Client: A tryptophan in a loop stands out at the site I'm targeting on a bacterial HIT domain-containing protein.

The target is: MKEDSLAAASPFESIPPARWLAQSEHAFVIDAADPQAPVHMLVIPKQRVTSLLEAPPEVLSEMLVLARDAARTRRIAEDGFRVVINTNPRGAQSVYHLHMHVLGGRQMRWPPG

My starting antibody Fv is: VH: EVQLVESGGGLVQPGGSLRLSCAASGFTLRHYPMSWVRQAPGKGLEWVSVILGDGDTHYADSVKGRFTISRHNSKNTLYLQMNSLRAEDTAVYYCARAASYFDVWGQGTTVTVSS VL: DIVMTQSPSFLSASVGDRVTITCRASQGIDSYLAWYQQKPGKAPKLLIYAASRLESGVPSRFSGSGSGTEFTLTISSLQPEDFATYYCQQGYSSDPFTFGQGTKLEIK

This is the structural model for those sequences.
């Protein structure tokens, strides 16, 4: 599963920049194809990084800032939202191109997962 | 609050030039794709141009070579330089945020190209 | 260019009616389809993005469906304030982005 994802082209690399909702120097935002909440965005580094474990600090910082700004734009900041990075199989990562989920527009549940 | 305000429209003769401005507030303009969309009197909407966050630009065929989209990041302002204007460029010009769908629109500025 | 064709071009309906507007793309655009409402003298307003997702602040009587080449905007119970022109728009290709020709909704 991980090996198969690493061997395959990233599904995020085929998305033309004109479809990105937002971008910073090293990251971009899209709507999730299979949303798990009324608002579900992905924040993705432009250059493929496998997971949170390999990500440069400056890329992570940009991704978080962009996620926060995107949440404000979608009007989920006041009511609340959740950011999730799935990491490796027990973290439910299935695409090994780092991506951060931004989820909102409904009550988020506890416990996670 | 997120807001877009256009200015710079007016009456111009064919072959003339105008520069439209769009002031953005409530968000960092250079992080978002920004477009111009126009609407001729009594007609539908026509996308004109986009500038992406990295500065890359795209244009409708009807305006290529005549119009230039640009921005000034520290002023948080989008521009459309319109040269060699034609009667068919007569329209209300809207500034709009985003690329694949337009979630924020200004109120528009009117350009009339007439002899 | 991806041509977006709306039908009908004109629609007359009564308050309370269920209204359906269709939009057909000349090639597959996945779910990169948006719907806008425009009232006379006003800027367009986004209603639906990604074919079926309701924009914040838009009444729940509006809904969108479809993928590929055929898309539908539905107003489940028409209200007086829904008198407007409606446009679809594809965001699949920026070369160029294109709008449908519009559907004018008049209330009887």
């Amino acid at each position: 599963m991980k090996e198969d994802s690493l061997a395959a082209a990233s599904p995020f690399e085929s998305i033309p920049p004109a479809r990105w909702l937002a971008q910073s120097e090293h990251a971009f935002v899209i709507d999730a194809a299979d949303p798990q909440a009324p608002v579900h965005m992905l924040v993705i580094p432009k250059q493929r990084v496998t997971s949170l474990l390999e990500a440069p600090p400056e890329v992570l910082s940009e991704m978080l800032v962009l996620a926060r700004d995107a949440a404000r734009t979608r009007r989920i900041a006041e009511d609340g939202f959740r950011v999730v990075i799935n990491t490796n199989p027990r973290g439910a990562q299935s695409v090994y191109h780092l991506h951060m989920h931004v989820l909102g527009g409904r009550q988020m549940r506890w416990p996670p997962g | 609050e997120v807001q877009l305000v256009e200015s710079g429209g007016g009456l111009v003769q064919p072959g003339g030039s105008l520069r439209l401005s769009c002031a953005a507030s409530g968000f960092t303009l250079r992080h978002y794709p920004m477009s111009w969309v126009r609407q001729a009197p009594g007609k539908g909407l026509e996308w004109v141009s986009v500038i992406l966050g990295d500065g890359d630009t795209h244009y409708a065929d009807s305006v290529k070579g005549r119009f230039t989209i640009s921005r000034h990041n520290s002023k948080n302002t989008l521009y459309l330089q319109m040269n060699s204007l034609r009667a068919e460029d007569t329209a209300v010009y809207y500034c709009a945020r985003a690329a694949s769908y337009f979630d924020v629109w200004g109120q528009g500025t009117t350009v009339t190209v007439s002899s | 260019d991806i041509v977006m064709t709306q039908s009908p071009s004109f629609l007359s309906a009564s308050v309370g009616d269920r209204v359906t507007i269709t939009c057909r793309a000349s090639q597959g655009i996945d779910s990169y389809l948006a719907w806008y409402q425009q009232k006379p003298g006003k800027a367009p307003k986004l209603l639906i993005y990604a074919a079926s997702r309701l924009e914040s602040g838009v009444p729940s009587r509006f809904s969108g469906s479809g993928s590929g080449t055929e898309f539908t905007l539905t107003i489940s119970s028409l209200q007086p304030e829904d008198f407007a022109t409606y446009y679809c728009q594809q965001g699949y290709s920026s070369d160029p982005f294109t709008f449908g020709q519009g559907t004018k909704l008049e209330i009887k």

Consultant: All structures and outcomes here are computed predictions, untested by experiment. Numbering is sequential along each chain. H: and L: mark the antibody's heavy and light chains, while target residues, like that Trp20, have no prefix.

Client: The first variant pairs H:L52F with L:R53H. H:Leu52 rests against Pro17 and Ala18, while L:Arg53 hydrogen-bonds to the Ala32 backbone and lies against Pro35. What's the predicted effect on binding?

Consultant: Negative, and strongly so. The antibody has no reliable placement on the target. Phenylalanine may be too bulky, or histidine too short to reach Ala32, but their effects can't be separated.

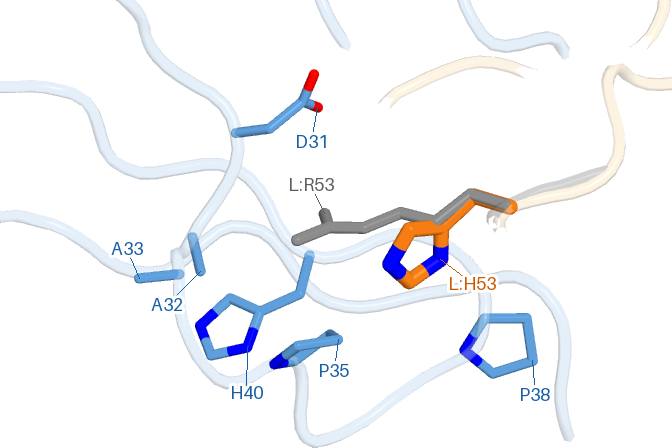
L:R53H near Ala32 and Pro35, overlaid on the earlier pose, with the old side chain gray, the new one orange and target residues blue. The close-ups each come from a single predicted structure, whose polar contacts are dashed; the discussion ignores those that don't recur across predictions.

Client: H:His31 touches Gln23, and their backbones share a hydrogen bond. Is binding preserved, improved or reduced following H:H31S, with L:R53W at the Ala32 and Pro35 contact?

Consultant: Greatly reduced, in the prediction, with no trustworthy pose. Serine can make the same backbone bond, so I suspect the rigid tryptophan replacing a flexible arginine, though neither swap is isolated.

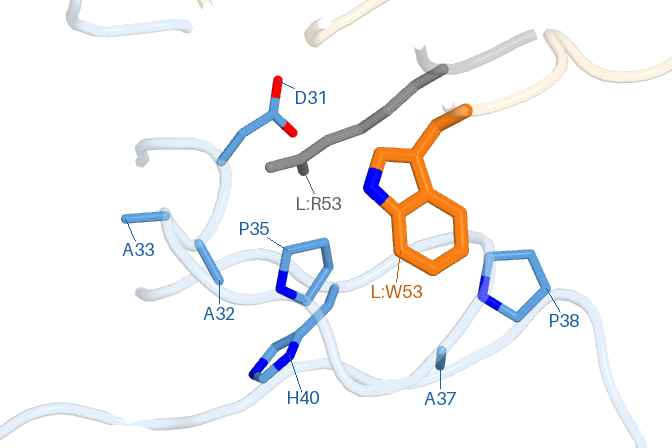
L:R53W with the target's Ala32, Ala33 and Pro35.

Client: H:Gly53, in CDR-H2, only grazes Gln23. Should H:G53L go into the affinity-maturation round?

Consultant: No; it's predicted to undermine binding badly, and no clear pose emerges. Glycine fits tight spaces and allows unusual backbone angles, and this loop may need either property.

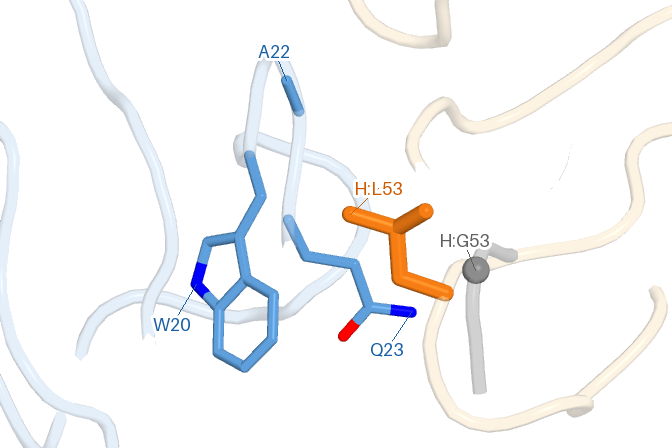
H:G53L with the target's Trp20, Ala22 and Gln23.

Client: H:Pro33 brushes Trp20, Leu21 and Ala22, and L:Tyr32 in CDR-L1 lies against Arg19. Should I worry that H:P33G with L:Y32H might wreck binding?

Consultant: No, the pair is expected to enhance it, and this becomes the running best. H:Gly33 makes no lasting contact, while L:His32 lies against Arg19 and hydrogen-bonds to it. H:Tyr32 gains Leu21 but loses its bond to Thr73, H:Asp54 settles against Pro17 and Trp20, and L:Tyr92 stops packing against Arg19. Removing proline may let the heavy-chain loops fit better, but this variant alone can't assign credit.

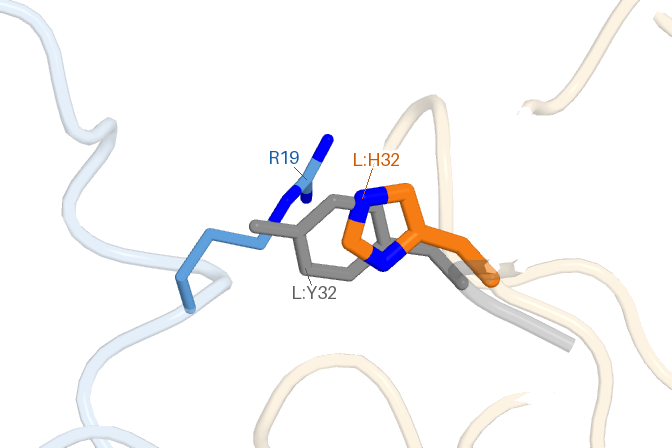
L:Y32H beside the target's Arg19.

Client: On that background, H:Gly53 skims Trp20 and Gln23, and H:Asp54 has its new Pro17 and Trp20 contacts. What's the effect of H:G53S with H:D54T?

Consultant: Sharply negative for predicted binding. The placement is uncertain, so I can only infer that the loop needs its glycine, dislikes a branched threonine, or both.

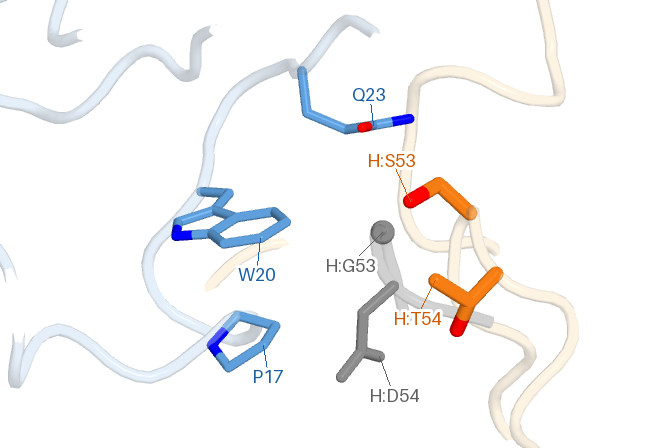
H:G53S and H:D54T overlaid on the earlier pose, near Pro17, Trp20 and Gln23.

Client: Is binding preserved, improved or reduced following L:R53M alone, replacing the arginine that holds Ala32 and Pro35?

Consultant: Much reduced, as modelled. Methionine lies against Thr73 instead, suggesting a shifted antibody, and H:Asp103 loses its salt bridge to Arg74. Methionine's side chain is long but donates no hydrogen bond. This position probably needs arginine's reach and polar tip together, which histidine and tryptophan also fail to reproduce.

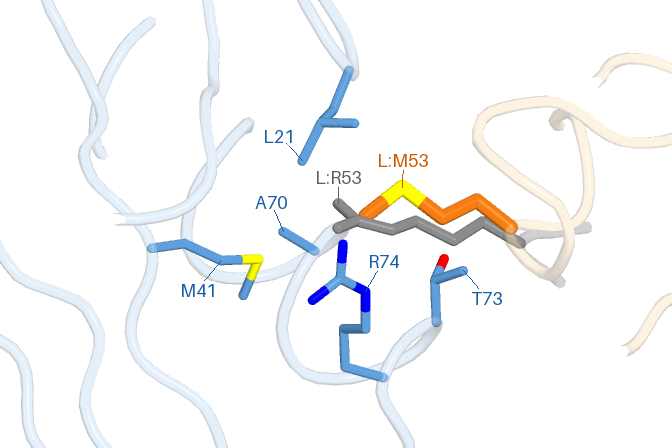
L:R53M near Thr73 and Arg74, with the old binder overlaid on the new pose.

Client: H:Ser100 in CDR-H3 bonds backbone to backbone with Ala18 and hydrogen-bonds to Arg19. The L:Gly91 backbone also bonds to Arg19. Should H:S100H with L:G91N go into maturation?

Consultant: No; computed binding falls steeply, leaving no dependable pose. Both swaps add bulk around Arg19 and may crowd it away from its partners.

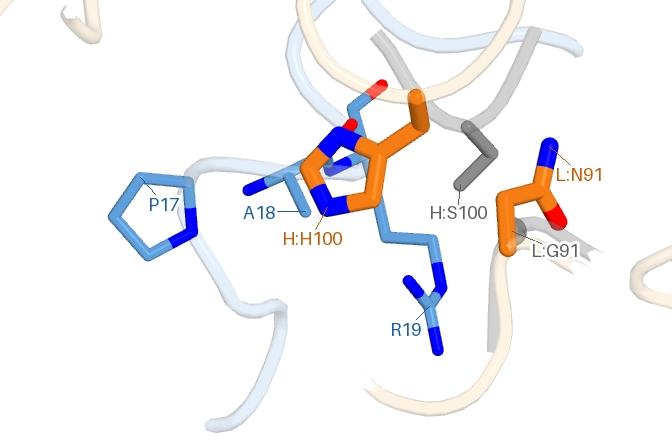
H:S100H and L:G91N overlaid on the earlier pose, near Ala18 and Arg19.

Client: H:Tyr101 lies against Leu21 and Asp31 and hydrogen-bonds to the latter. Should I worry about H:Y101N, combined with L:G91W at that backbone contact with Arg19?

Consultant: Yes, binding is predicted to worsen greatly, and the antibody finds no settled position. Asparagine gives up tyrosine's broad ring, and tryptophan may not fit where glycine sits. Either could be enough.

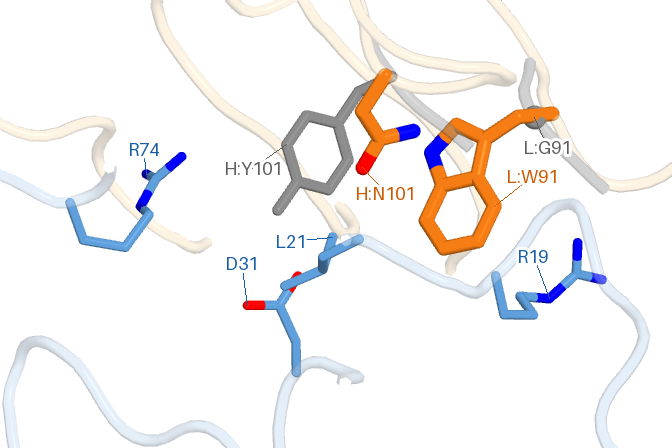
H:Y101N and L:G91W overlaid on the earlier pose, near Arg19, Leu21 and Asp31.

Client: H:Tyr32 covers Leu21 and Ala22, and H:Ser100 holds Ala18 and Arg19. What does H:Y32L with H:S100Y do to binding?

Consultant: The prediction is negative, by a wide margin, with a pose too uncertain to read. Leucine may cover that patch poorly, or tyrosine may overfill the serine's space.

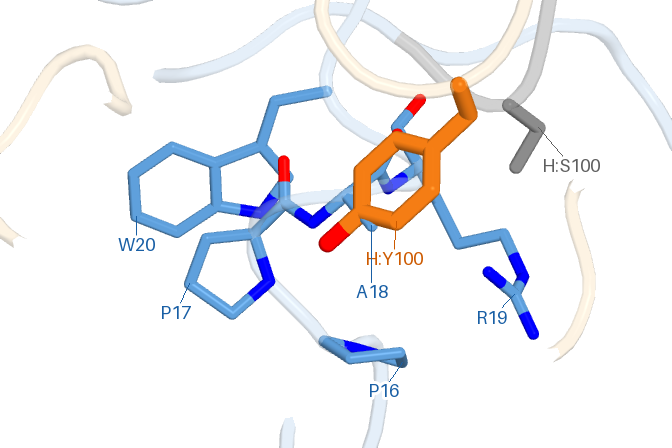
H:S100Y overlaid on the earlier pose, near Ala18, Arg19 and Trp20.

Client: H:His31 has its backbone bond to Gln23, and H:Tyr101 meets Leu21 and Asp31. Is binding preserved, improved or reduced following H:H31N with H:Y101R?

Consultant: Heavily reduced, by prediction. H:Asn31 keeps the backbone bond and rests against Gln23. H:Arg101 touches Leu21 and forms a salt bridge with Asp31, but sits near Arg74, where like charges may repel. H:Asp54 also loses Pro17 and Trp20, and H:Ala99 loses Leu21.

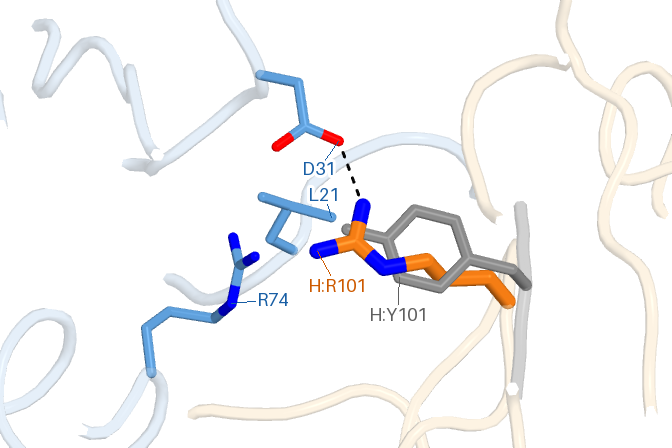
H:Y101R with the target's Leu21, Asp31 and Arg74.

Client: In CDR-H3, H:Arg97 just reaches Thr73, and H:Asp103 pairs with Arg74. Should H:R97A with H:D103P go into maturation?

Consultant: No; modelled binding is far weaker. H:Ala97 has no stable contact, while H:Pro103 leans on Arg74 and makes a backbone bond to Arg75. H:Val2 and H:Phe27 gain Thr73, but the H:Asp54 and H:Ala99 contacts again disappear. Losing the salt bridge or reshaping the loop's base could be responsible.

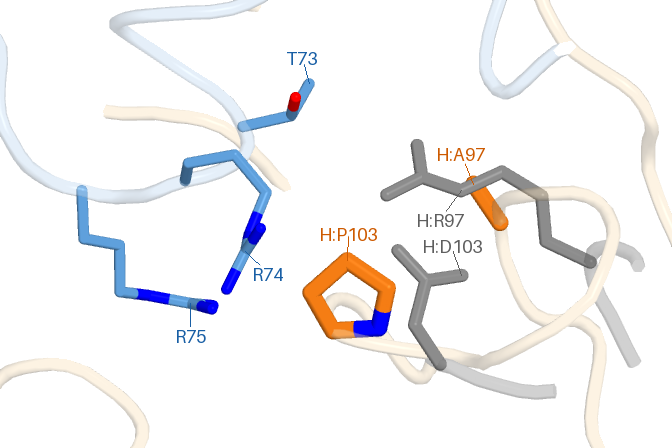
H:R97A and H:D103P with the target's Thr73, Arg74 and Arg75.

Client: What about H:Y101R alone, replacing the tyrosine on Leu21 and Asp31? Should I be worried?

Consultant: Yes, binding is predicted to worsen severely even without H:H31N. Arginine again touches Leu21 and pairs with Asp31 close to Arg74, and the same H:Asp54 and H:Ala99 contacts go. A neutral aromatic ring seems to suit this mix of charges better than a cation, despite the salt bridge.

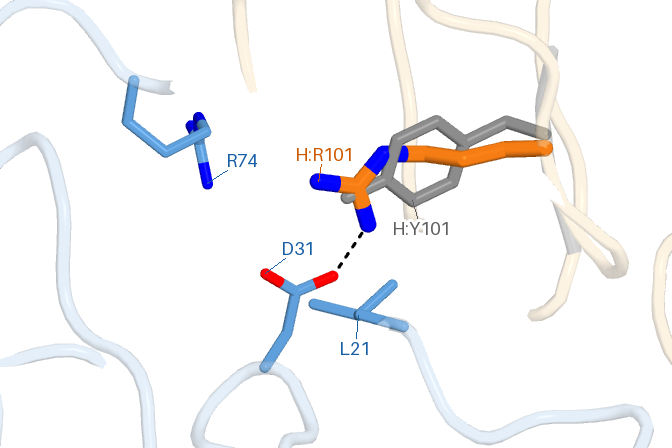
H:Y101R beside Leu21, Asp31 and Arg74 of the target.

Client: What's the effect of H:R97S alone, at the arginine that lightly touches Thr73?

Consultant: Very negative for computed binding, with no credible pose. So faint a contact doesn't explain that. The arginine may support the shape of CDR-H3, which would also fit the variant containing H:R97A.

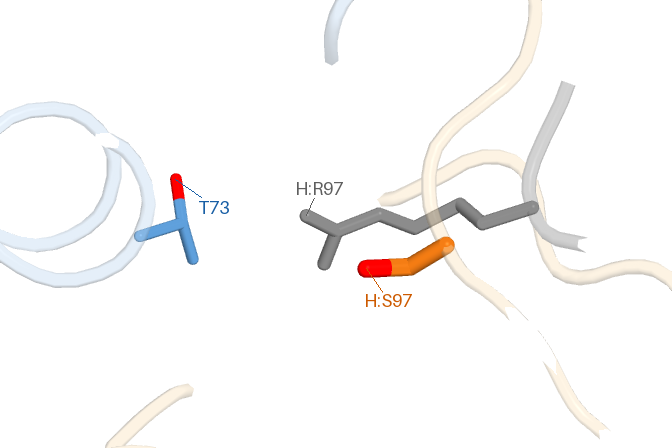
H:R97S beside the target's Thr73.

Client: L:His32 lies against Arg19 and hydrogen-bonds to it. Is binding preserved, improved or reduced following the reversal L:H32Y?

Consultant: Improved, in the prediction, making this the running best. Tyrosine keeps both interactions with Arg19, and L:Tyr49 gains a hydrogen bond to Arg74. The larger ring may support arginine's flat, charged end better. Only H:P33G now differs from the start, so the earlier gain appears to belong to that swap.

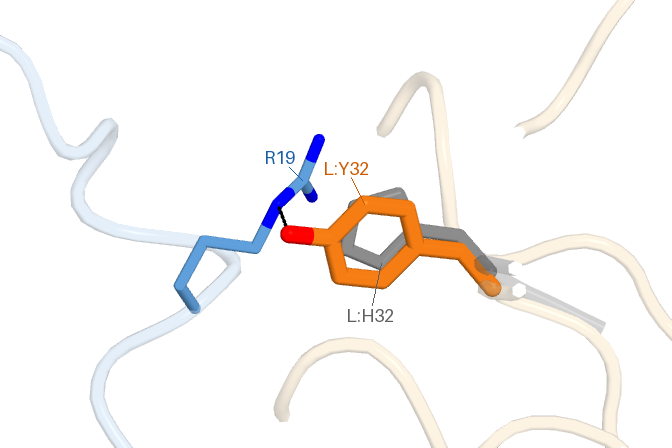
L:H32Y beside the target's Arg19.

Client: H:Gly53 now makes a backbone bond to Gln23, and H:Ala98 has no consistent target contact. Should H:G53A with H:A98G go into maturation?

Consultant: No; it's expected to undermine binding substantially. H:Ala53 keeps the bond and presses on Gln23, while H:Gly98 still has no steady partner. However, H:Asp54 loses Trp20, H:Ala99 trades Leu21 for Ala18, and H:Ser100 loses its Arg19 bond. Every variant replacing H:Gly53 so far fares badly, though a loosened CDR-H3 could also contribute here.

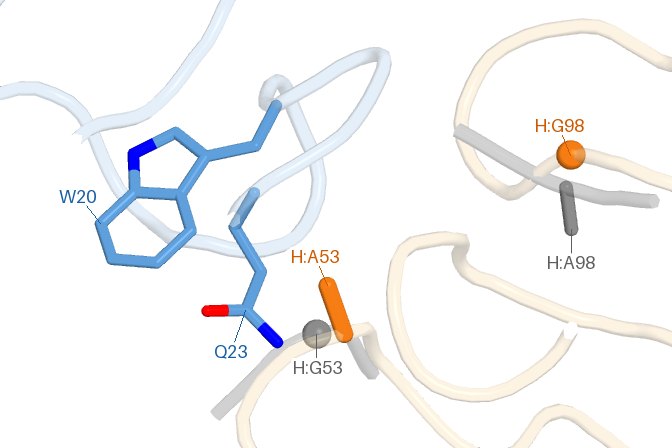
H:G53A and H:A98G with the target's Trp20 and Gln23.

Client: H:Ala99 sits against Leu21, and L:Ser94 in CDR-L3 grazes Ala18. Should I worry about H:A99V with L:S94A?

Consultant: Yes, predicted binding is much worse. H:Val99 touches Trp20 as well as Leu21, and L:Ala94 still only grazes Ala18. Despite some gains elsewhere, H:Leu52 loses Pro17, H:Asp54 loses Trp20, and H:Ser100 loses its backbone bond to Ala18. Valine may wedge the surfaces apart, but its effect isn't isolated.

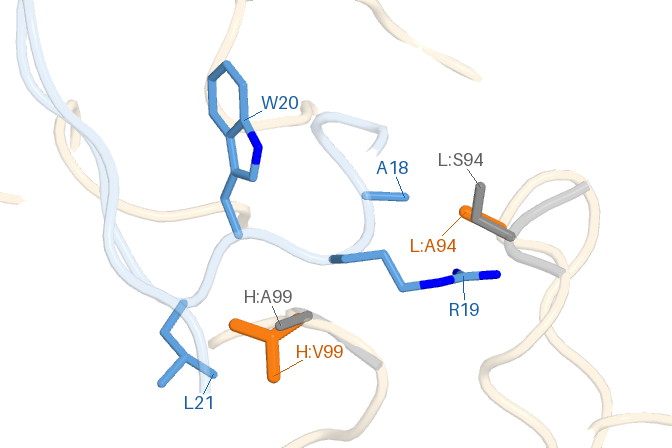
H:A99V and L:S94A with the target's Ala18, Trp20 and Leu21.

Client: H:Ser100 bonds to Ala18 and Arg19, and L:Arg53 meets Ala32 and Pro35. What's the effect of H:S100T with L:R53S?

Consultant: Negative, with a large predicted drop and no convincing placement. Serine probably can't span the arginine's distance to Ala32. That could suffice, so threonine's own effect remains unknown.

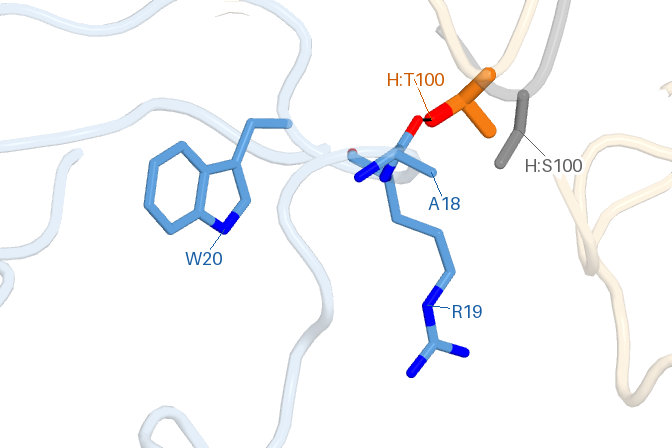
H:S100T with the target's Ala18, Arg19 and Trp20.

Client: L:Tyr32 both cushions Arg19 and hydrogen-bonds to it. Is binding preserved, improved or reduced following L:Y32Q?

Consultant: Reduced, as modelled, so the running best stands. Glutamine hardly reaches Arg19, which also loses its bonds to H:Ser100, L:Gly91 and L:Tyr92. A ring, whether tyrosine or histidine, seems to hold Arg19 in place for those partners.

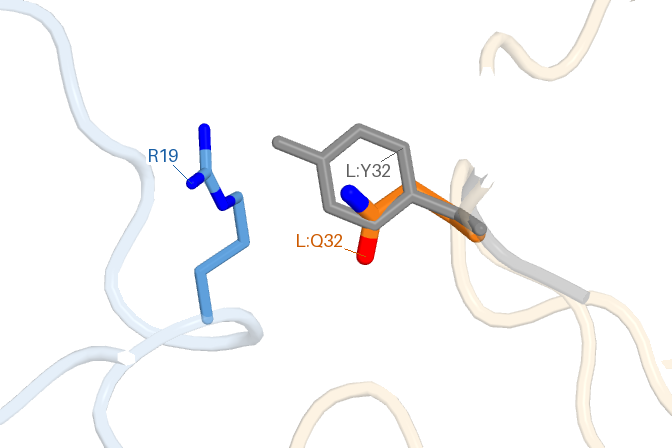
L:Y32Q beside the target's Arg19.

Client: Which design comes out best overall?

Consultant: The starting antibody with only H:P33G, which is predicted to bind far better than the start.

Its sequence is: VH: EVQLVESGGGLVQPGGSLRLSCAASGFTLRHYGMSWVRQAPGKGLEWVSVILGDGDTHYADSVKGRFTISRHNSKNTLYLQMNSLRAEDTAVYYCARAASYFDVWGQGTTVTVSS VL: DIVMTQSPSFLSASVGDRVTITCRASQGIDSYLAWYQQKPGKAPKLLIYAASRLESGVPSRFSGSGSGTEFTLTISSLQPEDFATYYCQQGYSSDPFTFGQGTKLEIK

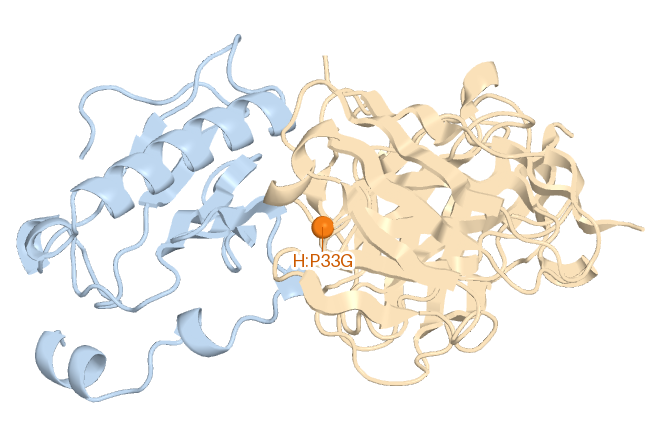
The final complex, with the target pale blue, the binder pale orange and the H:P33G position marked by orange spheres.

Client: So what does this target want from a binder?

Consultant: The predictions favor surrounding Arg19 with an aromatic ring, preferably L:Tyr32, a small polar H:Ser100, and the backbones of L:Gly91 and L:Tyr92. Leu21 suits the rings of H:Tyr32 and H:Tyr101 alongside a compact H:Ala99, with H:Tyr101 also bonding to Asp31. H:Leu52 and H:Asp54 cover Pro17, Ala18 and Trp20 between them, and heavy-chain backbones hold Gln23. L:Arg53 supplies a long hydrogen-bond donor for Ala32, while L:Tyr49 and the acidic L:Glu55 meet Arg74.

They also favor H:Gly33, H:Gly53 and H:Arg97, probably for loop shape. They disfavor replacing L:Arg53, removing the ring beside Arg19, or putting a positive charge near Arg74. Extra bulk at H:Ala99, H:Ser100 or L:Gly91 also looks risky, though that evidence comes only from paired swaps.